Target, a nucleotidyltransferase domain-containing protein from Bacillaceae: MVLEEALEAIVSSLKKDIRSQAIFLKGSMGRGEQDEHSDIDLYCLVNEEDEEEFLQSRLYHLESYNKLLFHDSIFIVAPQILAVYENLVHVDLFTVTEHTYIEKDFLKVLYDPNYKMEKYKQTQNLELSDQEFQDAADDVAWFLF

Starting design, a 94-residue helical minibinder: NELKELFDFFKELKEFINKIFDDYEKNFPGDDSDDKIRLLMKFLQRLMRKLERIEKKLKRNESDERLKIRFYRKLFVLMRAAIALLRLIQEKKQ

The target surface has largely hydrophobic strands (L69, F70, I74, L82, L88, F94), loops bearing H37, I76 and several acidic residues, and a nearby helix that includes F133 and V140. At the start, binder helix 2 lies over target L69, L88 and H37, while helix 3 runs along target F70, D72, I74 and I76. All structures and changes in binding described here are computed, not measured.

The first variant, L39V, likely loses on binding against the starting design. Binder L39, in helix 2, reaches target L69, E86 and L88, whereas the shorter valine keeps only L88. The pose shifts, and binder F43 leaves target H90. Leucine's extra reach probably helps seat this helix. The starting design remains the parent sequence, the best so far and the base for further swaps.

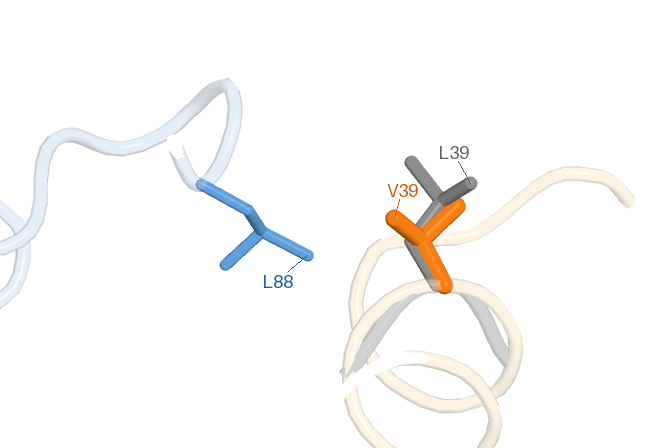
L39V beside target L88, with the old binder laid onto the new pose, the old side chain gray, the new one orange and target residues blue. Dashes in these pictures mark polar contacts in a single prediction; only those that persist from model to model count as bonds in the text.

With E5R+Y72L+R73Q in place, the binder plausibly binds the target better in the model. In helix 1, E5 has no steady partner, but arginine forms a salt bridge with target D138. In helix 3, leucine at 72 keeps the tyrosine's contact with target I76 and adds F133, A136 and V140, while Q73 rests on target I76 and F94 as the arginine does. The pose shifts, bringing binder L6 and F9 onto the target helix too. Engaging that helix is the likely gain, though no single swap can be credited. This variant becomes the parent sequence.

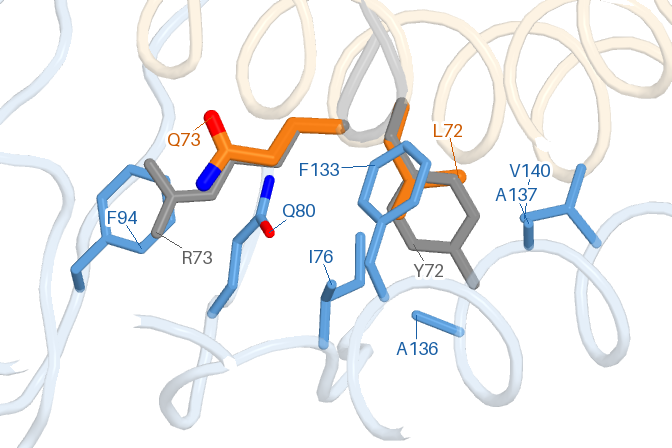
R73Q and Y72L among target I76, F94, F133, A136 and V140, with the old binder laid onto the new pose.

With V77T+M79E, both in helix 3, the predicted association seems to improve. Threonine, close to valine in shape, stays on target L82, although the H90 contact drops out in this model. Methionine at 79 lies against target F143, while glutamate only grazes V140, A141 and W142. Binder L72 gains target A137, but binder K74 loses salt bridges to target D41 and D92. These contacts do not explain the improvement. Both swaps carry forward.

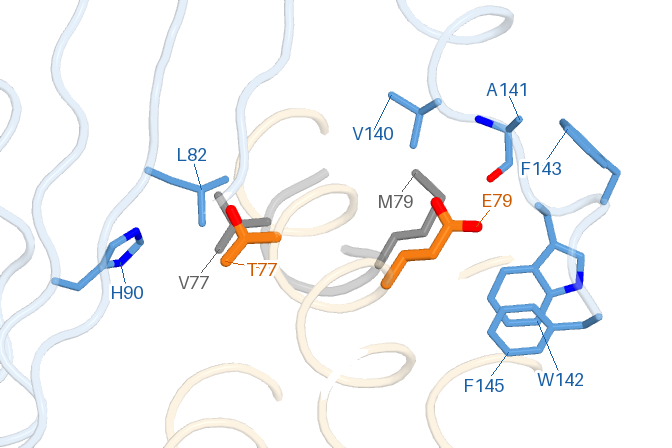
M79E and V77T with target L82, H90, V140, A141, W142 and F143.

L6G+L39F is predicted to weaken binding greatly. In the parent sequence, binder L6 sits on target F133 and A137, and binder L39 on target L69, E86 and L88. The variant cannot be placed reliably, so its contacts are unknown. Glycine may strip packing from helix 1 and destabilize it, and phenylalanine may crowd the seat of helix 2. Neither is kept.

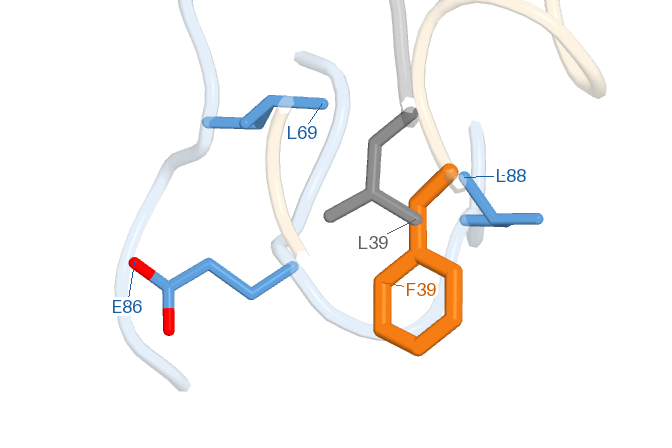
L39F with target L69, E86 and L88.

The binder is next altered by A84V, and its predicted grip tightens. Alanine at this helix 3 position touches target F70, while valine spans both F70 and L69, apparently filling spare room on a hydrophobic patch. Helix 2 adjusts as well: binder K36 gains a salt bridge to target E86, and binder F43 trades target V84 for L88. The swap joins the parent sequence.

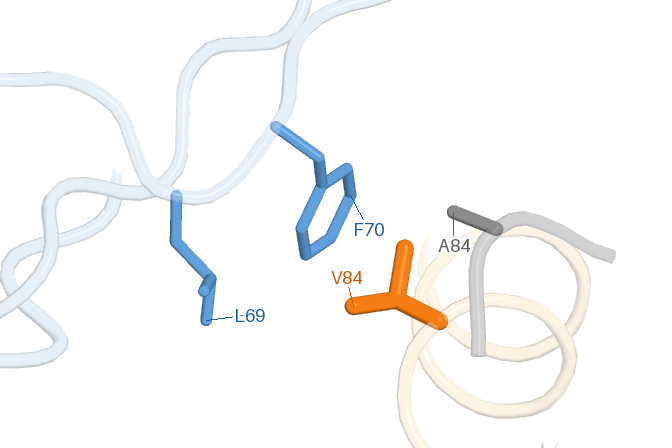
A84V with target L69 and F70.

Against the parent sequence, E2Q+L40I+R46Y likely loses on binding, by a large computed margin. Binder Q2 keeps the glutamate's contacts with target F133 and Q134, and Y46 keeps the arginine's with target H37. Isoleucine at 40 holds target L69 but gives up L88, which binder F43 also leaves. Poorer cover of target L88 may contribute, but the contacts hardly account for so large a drop.

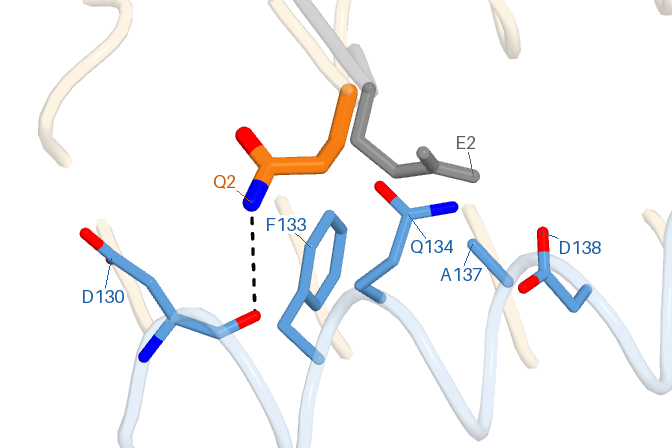
E2Q with target F133, Q134, A137 and D138.

With E2Y alone, the binder is expected to bind about as well as before. Binder E2 touches target F133 and Q134, close to the like charge of D138. Tyrosine lies along target Q134, A137 and D138 and hydrogen bonds to D138, but binder R5 loses its salt bridge there. One polar interaction seems to replace another, and the parent sequence stands.

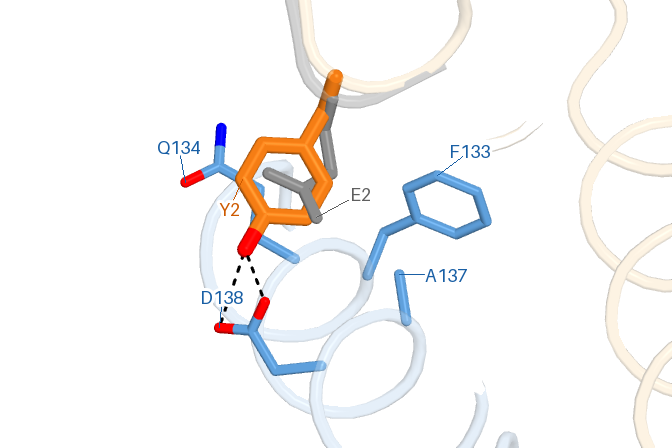
E2Y with target F133, Q134, A137 and D138.

R66V is predicted to leave binding essentially unchanged. Early in helix 3, valine touches the same acidic target residues as arginine, E103 and D105, while binder V84 slips off target L69. The arginine makes no salt bridge in the parent sequence, which may be why its charge is dispensable. The swap is not adopted.

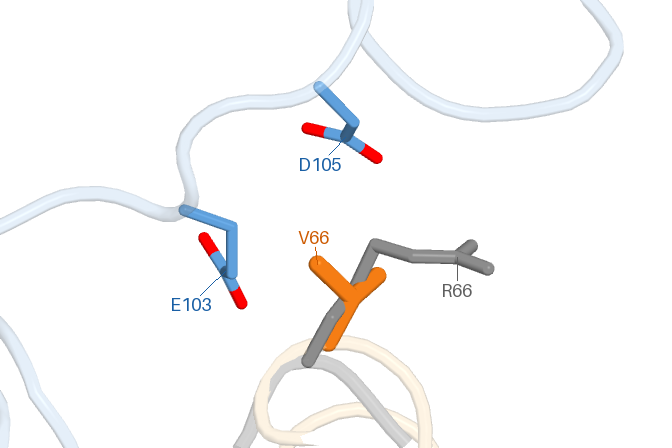
R66V with target E103 and D105.

K36A+I69M+A81G loosens the modelled grip. Alanine at 36 cannot make the lysine's salt bridge to target E86 and only brushes L69. Binder I69 nestles against target V77 and L128, whereas methionine turns to E103. Glycine at 81 gives up most of the alanine's contact with target F70. Each swap removes something plausibly useful, so the blame cannot be divided.

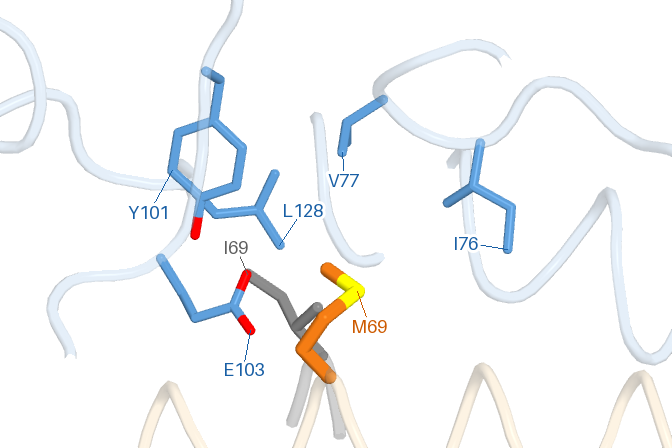
I69M with target V77, E103 and L128.

F9L+F16Y+Q73H likely loses to the parent sequence on predicted binding. In helix 1, binder F9 and F16 both meet target F145. Leucine at 9 keeps target A141 but exchanges F145 for A137, and tyrosine at 16 moves to target F143. Histidine at 73 retains target I76 and F94 and adds a hydrogen bond to Q80. That bond apparently cannot make up for the aromatic packing lost around target F145.

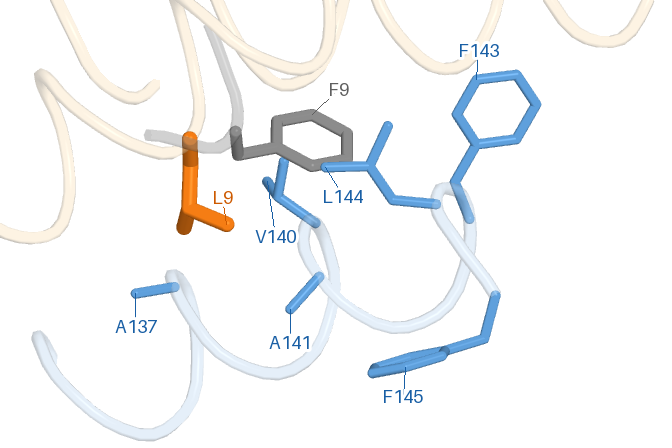
F9L with target A137, A141, F143 and F145.

With E2I+I69M in place, the modelled binder plausibly binds worse. Isoleucine at 2 removes the like charge near target D138 and adds A137 to its F133 and Q134 contacts, which looks harmless. Methionine at 69 keeps target V77 but exchanges L128 for F133, and the bridge from binder K36 to target E86 disappears. Suspicion falls on the flexible methionine, although it is not isolated here.

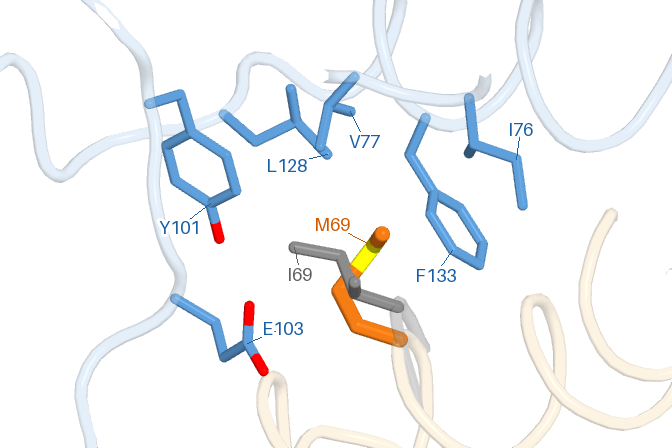
I69M with target V77, L128 and F133.

With K36A+R60K+I69M, the computed association seems to deteriorate. Neither arginine nor lysine at binder position 60 has a lasting target contact. Alanine at 36 again forfeits the bridge to target E86, and methionine at 69 again leaves target V77 and L128 for E103. Every variant carrying I69M so far loses both that bridge and the contact of position 69 with target L128, so either loss could matter.

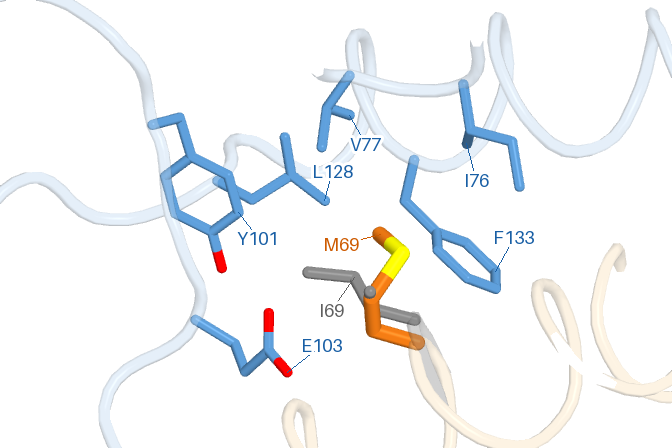
I69M with target V77, E103, L128 and F133.

F76V+R80V, in the middle of helix 3, is predicted to weaken binding. Binder F76 spans target D72, I74, L82 and V140, linking the strands to the helix, while valine reaches only I74 and V140. Valine at 80 still touches target F70 and D72, but lacks the arginine's L82 contact and its salt bridge to D72. Binder T77 also leaves target L82. Short side chains probably underfill the centre of the interface.

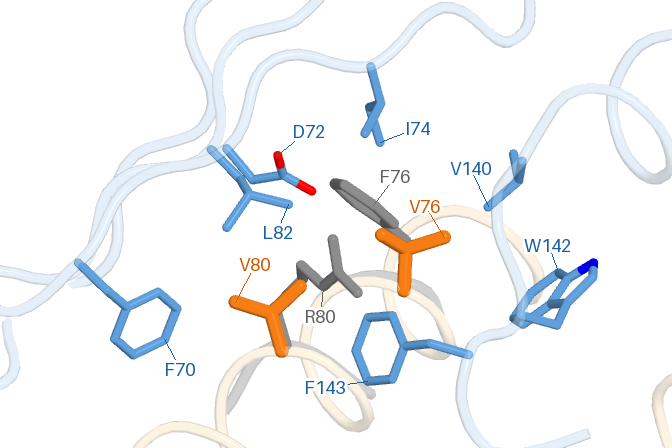
F76V and R80V with target F70, D72, I74, L82 and V140.

F9I+E12I+E79P is computed to weaken binding sharply. Binder F9 and E12 both lean on target F145. Isoleucine at 9 keeps only target A141, and isoleucine at 12 finds no steady partner. Binder E79 rests on target F143 in the current parent sequence, whereas proline just skims L144. Proline also lacks the backbone NH that a helix needs, so a distorted helix 3 may compound the lost packing.

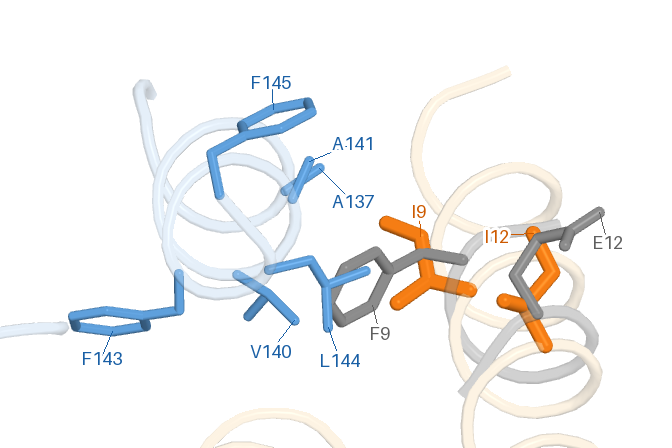
F9I and E12I with target A141, F143, L144 and F145.

The binder is altered by E2I+K42E+I83K, and its predicted grip stays about as it is. Isoleucine at 2 again adds target A137. Binder position 42 is off the interface with either charge, and lysine at 83 drops the isoleucine's contact with target F143. Small gains and losses may cancel, or these positions may matter little. The tie fits the idea that I69M is the costlier half of E2I+I69M. The parent sequence is retained.

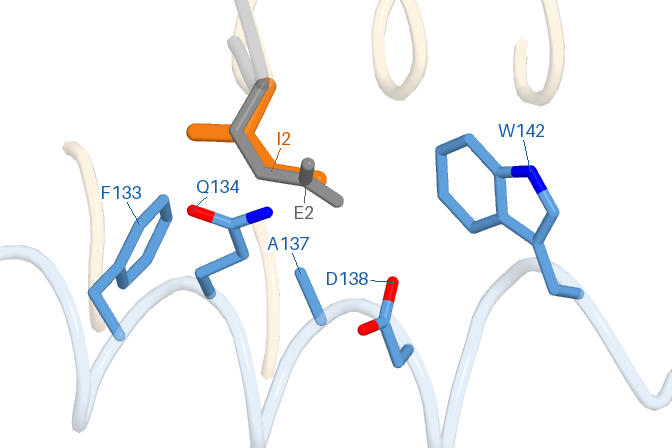
E2I with target F133, Q134, A137 and D138.

Against the parent sequence, F9L+E12Q+L72E likely loses heavily on predicted binding. Binder L72 sits among target I76, A136, A137 and V140, and glutamate keeps only I76. Binder positions 9 and 12 let go of target F145 and find no stable contact, the pose shifts, and binder E2 leaves target F133 and Q134. A charge in this hydrophobic patch plausibly pushes the binder off the target helix, though F9L also appears in another losing variant.

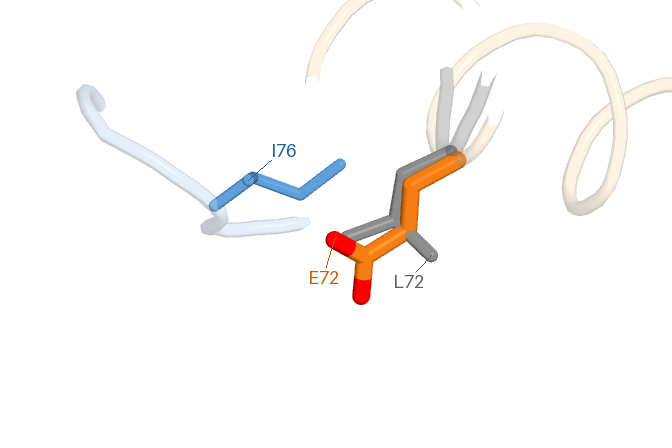
L72E beside target I76, with the old binder laid onto the new pose.

With V84L in place, the binder is expected to bind worse. Binder V84 touches target L69 and F70, but leucine touches only F70. Binder R80 also leaves target F70, and binder K36 loses its bridge to target E86. Since valine outperforms both the smaller alanine and the larger leucine, fit seems to matter more here than hydrophobic bulk.

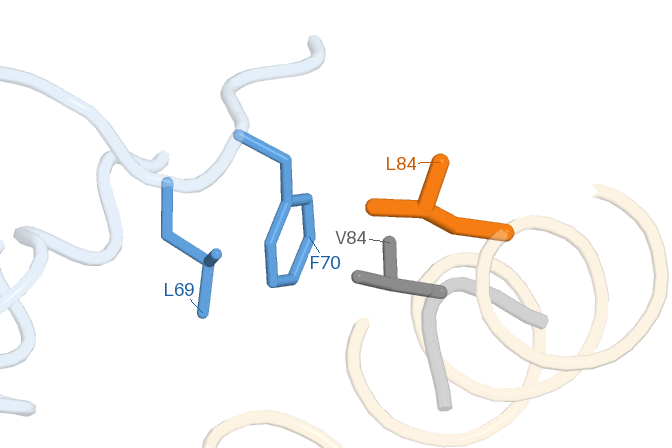
V84L with target L69 and F70.

The best design overall is the start plus E5R+Y72L+R73Q+V77T+M79E+A84V. It is predicted to bind far better than the starting design, and its interface is modelled with confidence.

Final sequence: NELKRLFDFFKELKEFINKIFDDYEKNFPGDDSDDKIRLLMKFLQRLMRKLERIEKKLKRNESDERLKIRFLQKLFTLERAAIVLLRLIQEKKQ

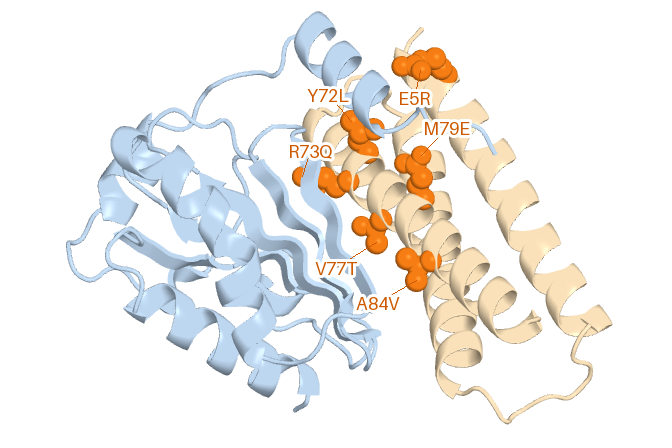
The whole final complex, with the target pale blue, the binder pale orange and side chains that differ from the start as orange spheres.

The predictions favor a binder that covers the target's hydrophobic strands and the neighbouring helix together. Binder helix 3 carries the centre, with leucine at 72 between target I76 and the helix, a large aromatic at 76, and arginine at 80 pairing with target D72. It is flanked by isoleucine at 69 against target V77 and L128, and valine at 84 on target L69 and F70. Polar Q73, T77 and E79 are accommodated along the same binder helix. On helix 1, the favored pattern is arginine at 5 by target D138, leucine at 6 on target F133, and phenylalanines at 9 and 16 around target F145. On helix 2, it is leucines at 39 and 40 over target L88 and lysine at 36 toward target E86. Of these preferences, only those at 39 and 84 rest on single swaps, and the rest are inferred from combinations.

Binder positions 2 and 66 appear tolerant, as perhaps do 42 and 83. The predictions argue against shrinking the main packing side chains or going from valine to leucine at 84, and, less directly, against methionine at 69, a charge at 72, and glycine or proline within the contacting helices.